An isoleucine near the start of a helix marks this site on 6,7-dimethyl-8-ribityllumazine synthase from grasses (Poaceae), with a phenylalanine-bearing loop to one side and a second helix and glycine-rich loop to the other. All structures here are computed, and every effect on binding is judged from the models, not measured.

The target sequence: MAAAAPATTSSAAARPSSSSSSSRQSDAPLRAATVSFPYSPRPAALAAGARASRVSPVVVAAGGGHQRLMGSLTNTQGLRFGVVVARFNEIVTNLLLQGALETFERYSVKKENITVVSVPGSFEIPVAAQKLGKSGKFDAILCIGAVIRGDTTHYDAVANSAASGVLSAGLSAEIPCIFGVLTCDDMDQALNRAGGKAGNKGAEAALTAIEMASLFQHHLA

The starting binder, a 64-residue miniprotein: GPDLRKMSEEELIRYFEGKSNEELRKYARRFIKAYRESGDEDDEDIKLILRVLSYIGRDREESQ

Here is the predicted structure of the unmutated complex.
Amino acid sequence: MAAAAPATTSSAAARPSSSSSSSRQSDAPLRAATVSFPYSPRPAALAAGARASRVSPVVVAAGGGHQRLMGSLTNTQGLRFGVVVARFNEIVTNLLLQGALETFERYSVKKENITVVSVPGSFEIPVAAQKLGKSGKFDAILCIGAVIRGDTTHYDAVANSAASGVLSAGLSAEIPCIFGVLTCDDMDQALNRAGGKAGNKGAEAALTAIEMASLFQHHLA
Amino acid sequence: GPDLRKMSEEELIRYFEGKSNEELRKYARRFIKAYRESGDEDDEDIKLILRVLSYIGRDREESQ
């Protein structure tokens, strides 16, 4: 019953290509969670007729001698997402959420496969994310919030707790939990990163959620 | 009614402080939509409106 043919499909990688990375950087979970990367969509069946052969592309960059696994941004219609959104700074988090939902739609994630859960603030995100992650109903959890430096001494504590908690939730639930919490110095900076001139952090996080969900479901499950 | 996009920050604060939470939510929905529809274009007047609405919302939450 072994699918030994899948092991030999690596030779087909000489023609079709795919790539994947499972490594994650982390000096400090909070710093990694606050860094915004421009995330290029990656952009995922040879249909050899009579032999019923299928090409399940594992995209392997030309050469290299090792297998590279990547999540797909095109094989997405079966992926299920939980979204935890904080209400604190609700105008900002609504903008982030709308960017994320637009991104799911653009990448063909079905609306019925998206569940949005609202929580009071970013401190409550991790417990909700862990609950959703352990439910078995989702392939990734996207966490959306906004923590803006004010005249409180608690900005760093909330931002650090949310980042560490989301990391822990994902590790505990063994599914991707994506940190889409915006941390900024002021409201103008937050609006710029919630759909203004600096892009949309929620949209960027949704792309990461799609790729990670796909990686887990298609390669690491 | 008034052209909110031509108001200064001080004028916006005065205007919105007189509104109920329900009215403020209606304004927020309207200008969130406008902000999303502007795309990457310069929309400093909409951003100012959203900034003022955000500060008033936070202030009322702390007072209640």
């Amino acid at each position: 019953m072994a699918a030994a043919a899948p092991a030999t499909t690596s030779s087909a990688a000489a023609r079709p290509s795919s790539s994947s990375s499972s490594s994650r950087q982390s000096d400090a979970p909070l710093r990694a969670a606050t860094v915004s990367f421009p995330y290029s969509p990656r952009p995922a069946a040879l249909a050899a007729g009579a032999r019923a052969s299928r090409v399940s592309p594992v995209v392997v960059a030309a050469g290299g001698g090792h297998q590279r696994l990547m999540g797909s941004l095109t094989n997405t219609q079966g992926l299920r997402f939980g979204v935890v959104v904080a209400r604190f700074n609700e105008i900002v988090t609504n903008l982030l959420l709308q960017g994320a939902l637009e991104t799911f739609e653009r990448y063909s994630v079905k609306k019925e496969n998206i569940t949005v859960v609202s929580v009071p603030g970013s401190f409550e995100i991790p417990v909700a994310a862990q609950k959703l992650g352990k439910s078995g109903k989702f392939d990734a959890i996207l966490c959306i919030g906004a923590v803006i430096r004010g005249d409180t001494t608690h900005y760093d504590a909330v931002a650090n707790s949310a980042a560490s908690g989301v990391l822990s939730a994902g590790l505990s639930a063994e599914i991707p939990c994506i940190f889409g919490v915006l941390t900024c110095d002021d409201m103008d900076q937050a609006l710029n990163r919630a759909g203004g001139k600096a892009g949309n952090k929620g949209a960027e996080a949704a792309l990461t959620a799609i790729e990670m969900a796909s990686l887990f479901q298609h390669h690491l499950a | 009614g008034p052209d909110l996009r031509k108001m200064s920050e001080e004028e916006l604060i005065r205007y919105f402080e007189g509104k109920s939470n329900e009215e403020l939510r209606k304004y927020a929905r309207r200008f969130i939509k406008a902000y999303r529809e502007s795309g990457d274009e310069d929309d400093e007047d909409i951003k100012l409106i959203l900034r003022v609405l955000s500060y008033i919302g936070r202030d009322r939450e702390e007072s209640q």

The binder presents its second and third helices. From helix 2, A28 and I32 lie against target I91, while Y35 and R36 reach target L95. From helix 3, L50 bridges target I91 and L191, S54 and Y55 meet target M187, and K47 and R51 pair with target D188. Mutations are always in the binder, and each candidate is compared with the parent, the leading design at that point.

The first candidate combines I32V, E41→R and K47→P, and is expected to be a weaker binder. In the parent, I32 covers target I91, N94 and L95, K47 engages target D188, L191 and N192, and E41 has no steady partner. The mutant cannot be placed reliably. Valine shortens a hydrophobic contact, while proline removes a charge and may disturb helix 3, but their effects cannot be separated.

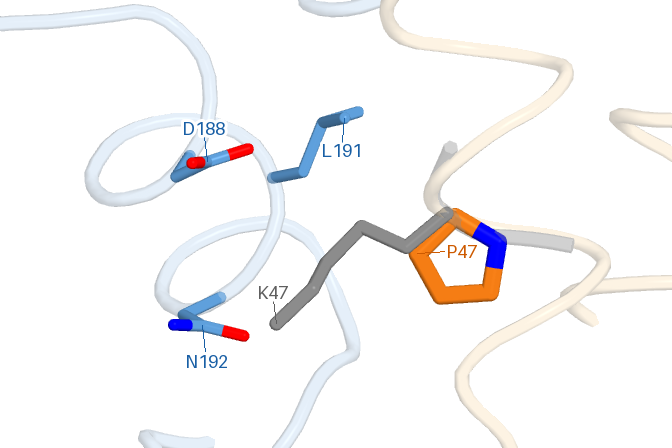
K47→P beside target D188, L191 and N192, with the old side chain gray, the new one orange and target residues blue. These views use one predicted model apiece and draw its polar contacts as dashes; only those that persist from model to model count as bonds in the text.

With R36→K, K47→R and L50→F, predicted affinity decreases sharply, and the model settles on no dependable arrangement. Both basic positions keep their charge, but changing their shape may upset the salt bridges from R36 to target E102 and K47 to target D188. Phenylalanine could also crowd the space between target I91 and L191.

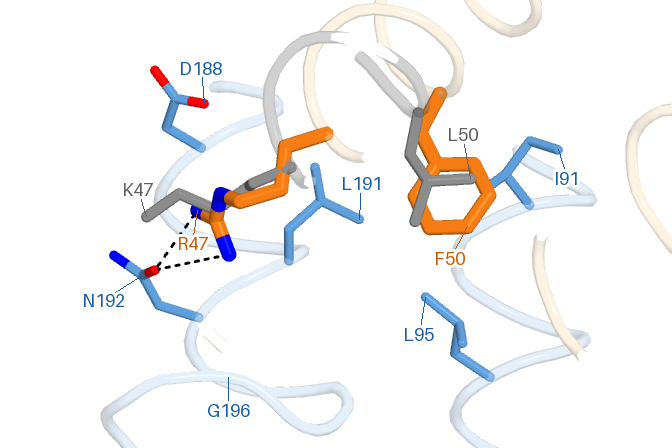
K47→R and L50→F near target I91, D188, L191 and N192.

K47→S alone is predicted to bind far more weakly, again with an uncertain placement. The lysine forms a salt bridge with target D188, hydrogen-bonds to N192 and lays its stem along L191. Serine has neither the reach nor the charge, which suggests that the starting pose depends on this side chain.

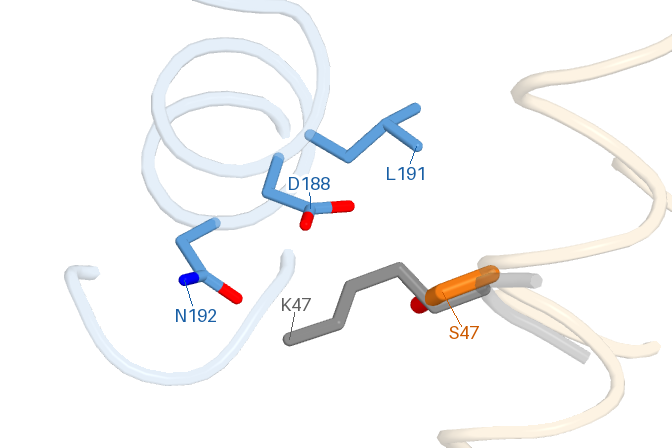
K47→S with target D188, L191 and N192.

G57→S is expected to be a much stronger binder. The glycine has no steady contact, whereas serine rests against target I91, plausibly filling a small gap and steadying helix 3. The whole pose shifts. Binder R25 gains a salt bridge to target E90 and a contact with N94, I32 trades target I91 and N94 for L191, and Y35 leaves target L95. The benefit may owe as much to this reseating as to the serine itself. This candidate becomes the parent.

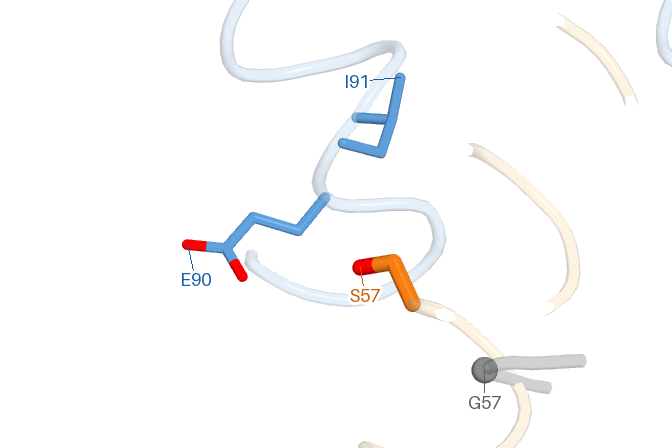
G57→S next to target E90 and I91.

Together, D40→N and E41→A are expected to hurt badly. D40 makes a backbone hydrogen bond with target K197, whereas asparagine only skims that loop, and alanine loses E41's faint contact with the same lysine. The binder slips back toward its original contacts, giving up the salt bridge between R25 and target E90. Removing acidic groups near a lysine may loosen this end of the interface.

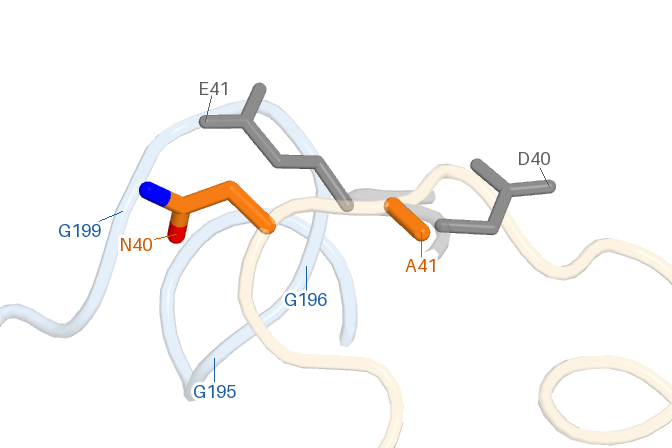
D40→N and E41→A near target G195, G196 and G199, with the old binder overlaid on the new pose.

Pairing L24→I with R58→Q brings a large decrease in predicted affinity. Position 24 grazes target I91 either way. R58, however, lies against target F88, and the shorter glutamine only brushes N89 and M187. Binder Y55 also loses target M187, and binder E61 loses F88, so the damage appears to center on helix 3.

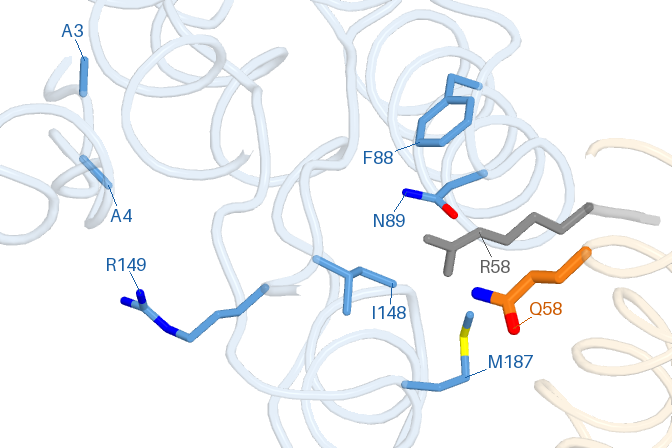
R58→Q near target F88, N89, I148 and M187.

The candidate carrying L53→I and S54→A is predicted to bind more tightly. Isoleucine turns a glancing contact with target I91 into a full one. Alanine keeps the serine's contacts with target I91 and M187 without presenting a hydroxyl to these nonpolar side chains. Binder L50 eases off target L191. A better hydrophobic fit is a reasonable explanation, though neither mutation is tested alone, and both pass into the new parent.

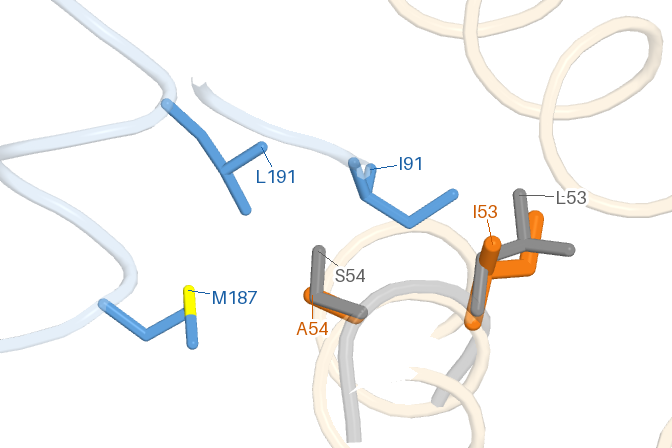
S54→A and L53→I against target I91, M187 and L191.

Predicted affinity decreases with L24→N and R58→M. Position 24 stays at the fringe of target I91. In this parent, R58 both leans on target F88 and hydrogen-bonds to N89, and methionine, long but lacking a polar tip, keeps neither interaction. Binder E61 also ends up near target E90, a potentially repulsive pairing.

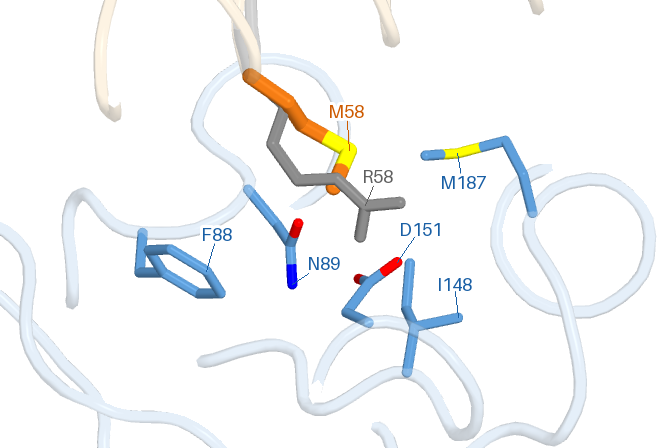
R58→M near target F88, N89, D151 and M187.

A candidate with D40→S, R51→W and A54→N is expected to be a far weaker binder. Serine loses the backbone hydrogen bond to target K197, and tryptophan exchanges the salt bridge to target D188 for a slight touch on M187. Asparagine retains target I91 and M187 and adds a hydrogen bond to N89, but the pose shifts and binder I32 leaves target G195 and G196. The new bond apparently cannot offset the losses.

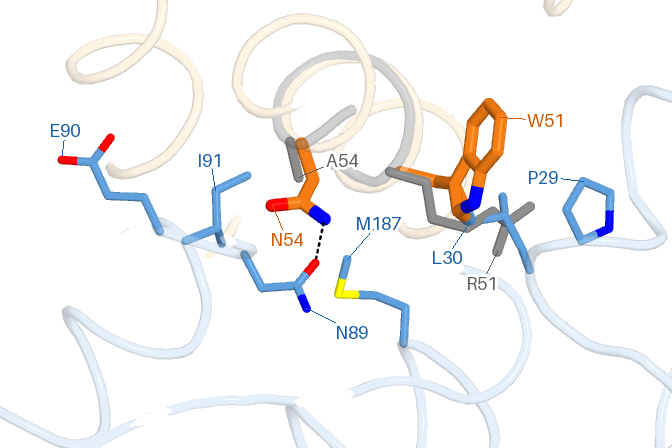
R51→W and A54→N near target N89, I91 and M187, with the old binder overlaid on the new pose.

R58→P with Q64→H is predicted to bind more weakly. Position 64 has no steady contact before or after, while proline abandons target F88 and N89 and probably distorts the helix. In the shifted pose, binder R29 gains a hydrogen bond to target N94, but A28 leaves target I91, E61 leaves target F88, and D59 approaches the like charge of target E90.

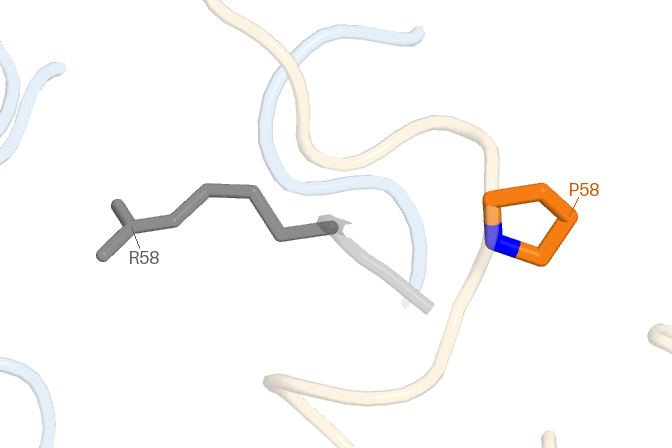
R58→P, with the old binder overlaid on the new pose and no target residue near enough to draw.

The combination of L24→V, E62→D and S63→E is expected to hurt considerably. The local changes are small: valine still grazes target I91, aspartate loses a marginal contact with target F88, and position 63 remains free. Elsewhere, binder E61 leaves F88 and nears target E90, and R51 sits less closely on target D188. Extra acidity near E90 may matter, but the contacts do not fully explain so large a drop.

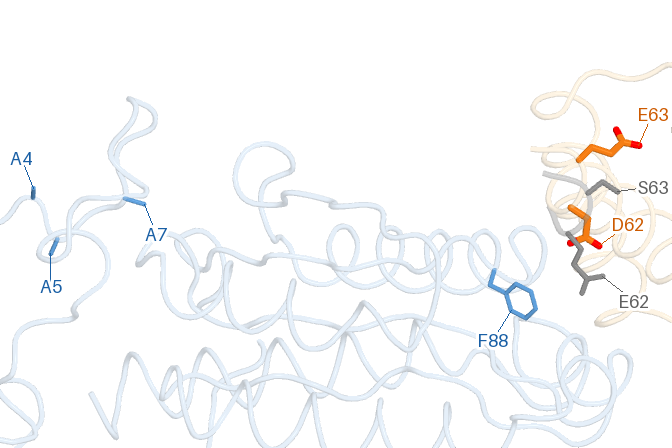
E62→D and S63→E near target F88 and the N-terminal A4, A5 and A7.

Shortening two neighbors, L50→A and R51→S, lowers predicted affinity steeply. Position 50 only skirts target L191 in either form. Serine still hydrogen-bonds to target D188, but the salt bridge is gone, and binder I32 loses target G196. A neutral hydrogen bond seems a poor replacement for the charge pair, although the smaller residue at 50 may contribute.

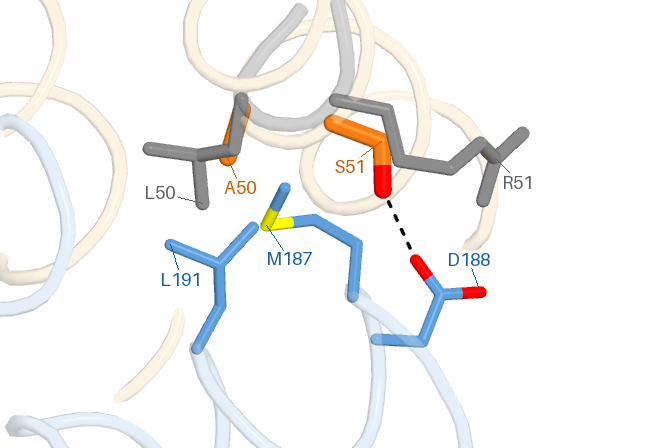
R51→S and L50→A beside target M187, D188 and L191.

R29→Q leaves predicted affinity essentially unchanged. Both side chains make only glancing contact with target N94, L95 and Q98, so the charge appears dispensable at this edge. The parent stays.

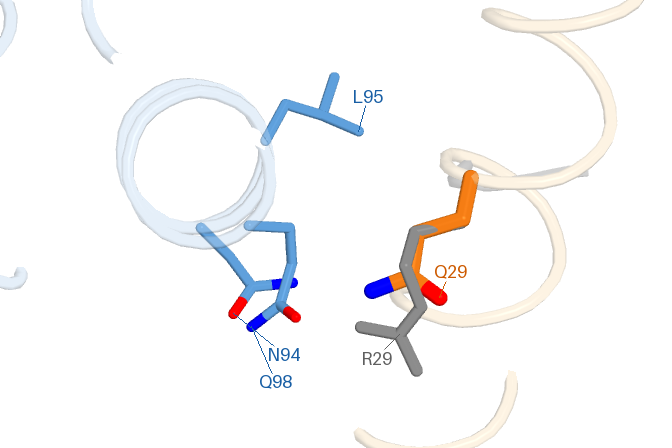
R29→Q alongside target N94, L95 and Q98.

With Y35→N and R58→K, the binder is predicted to hold about as well as the parent, and neither is carried forward. Asparagine loses target G196 but keeps the contact and backbone hydrogen bond with K197. Lysine gives up target F88, yet preserves the hydrogen bond to N89 and adds a salt bridge to D151. Unlike glutamine, methionine and proline, it keeps position 58 positive, which may explain its tolerance, though offsetting effects are possible.

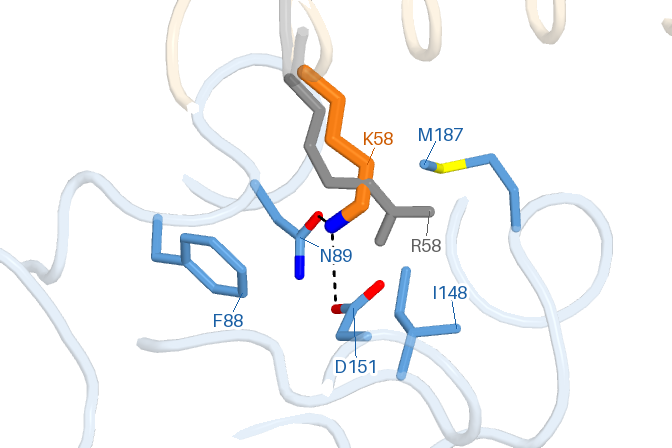
R58→K among target F88, N89, D151 and M187.

A28→F, R36→Q and L50→V together are expected to give a much weaker binder, and no trustworthy pose emerges. A28 sits directly against target I91, probably leaving little room for a ring. R36 hydrogen-bonds to the backbone of target G195 and lies along G196, which glutamine may not reach, while L50 is only lightly engaged with target L191. Any of the three could be responsible.

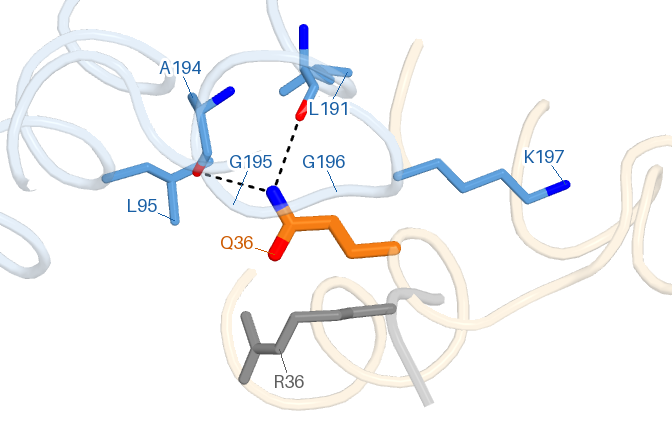
R36→Q beside target A194, G195, G196 and K197.

Predicted affinity falls a long way with L24→V and L50→S, and the binder's position becomes uncertain. The leucines make only marginal contact with target I91 and L191, respectively, so direct contacts explain little. They may instead support the binder's own fold. Every candidate altering either has fared worse, though always with other mutations present.

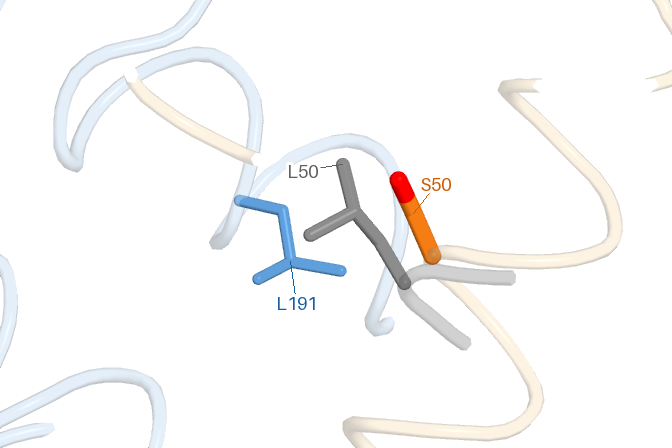
L50→S near target L191, with the variant overlaid on the parent's pose.

Introducing R25→F, G39→A and E61→Q increases predicted affinity. Phenylalanine gives up the salt bridge to target E90 but lies across E90, I91 and N94, extending the cover over the isoleucine. Glutamine keeps target F88, adds hydrogen bonds to the backbone at target R87 and N89, and removes a negative charge near E90. Position 39 has no steady contact either way. The credit cannot be divided, and all three are kept.

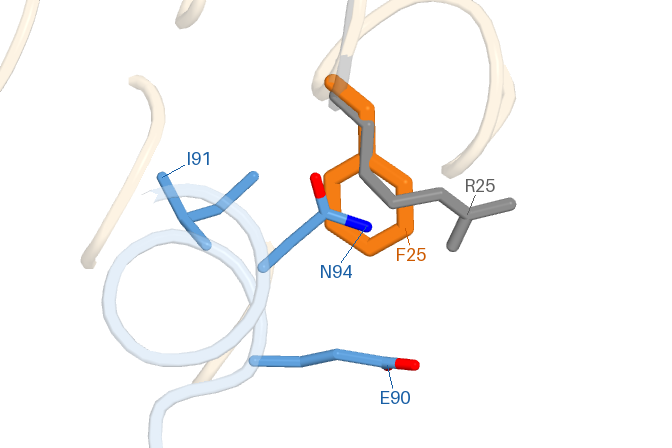
R25→F against target E90, I91 and N94.

This last candidate is the best of the run. It carries R25→F, G39→A, L53→I, S54→A, G57→S and E61→Q, has a confidently modelled interface, and is predicted to bind far more tightly than the starting design.

The final sequence: GPDLRKMSEEELIRYFEGKSNEELFKYARRFIKAYRESADEDDEDIKLILRVIAYISRDRQESQ

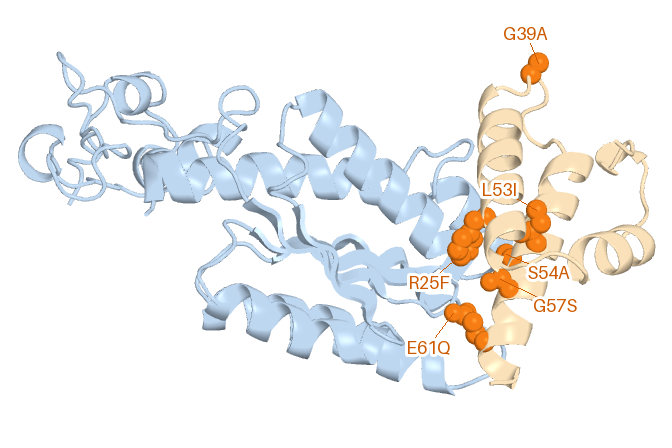
The whole final complex, with the target pale blue, the binder pale orange and side chains that differ from the start as orange spheres.

The predictions favor a binder that encloses target I91, using an aromatic at 25, isoleucine at 53 and small side chains at 28, 54 and 57. Beside that center, binder I32 covers target L95 and L191, and Y55 meets target M187. Polar contacts hold the edges: arginine at 51 for target D188, a long basic residue at 58 and glutamine at 61 for the loop around target F88 and N89, and arginine at 36 with backbone hydrogen bonds from 35, 38 and 40 for target G195 to K197. Binder K47 matters in the starting pose, though it is not among the final contacts, and position 29 accepts glutamine.

The models argue against prolines in helix 3, extra acidic groups near target E90, removing the charges at 40, 51 or 58, and replacing the leucines at 24 and 50. Most of these cautions rest on combined mutations, so they are less certain than the predicted gain from serine at 57.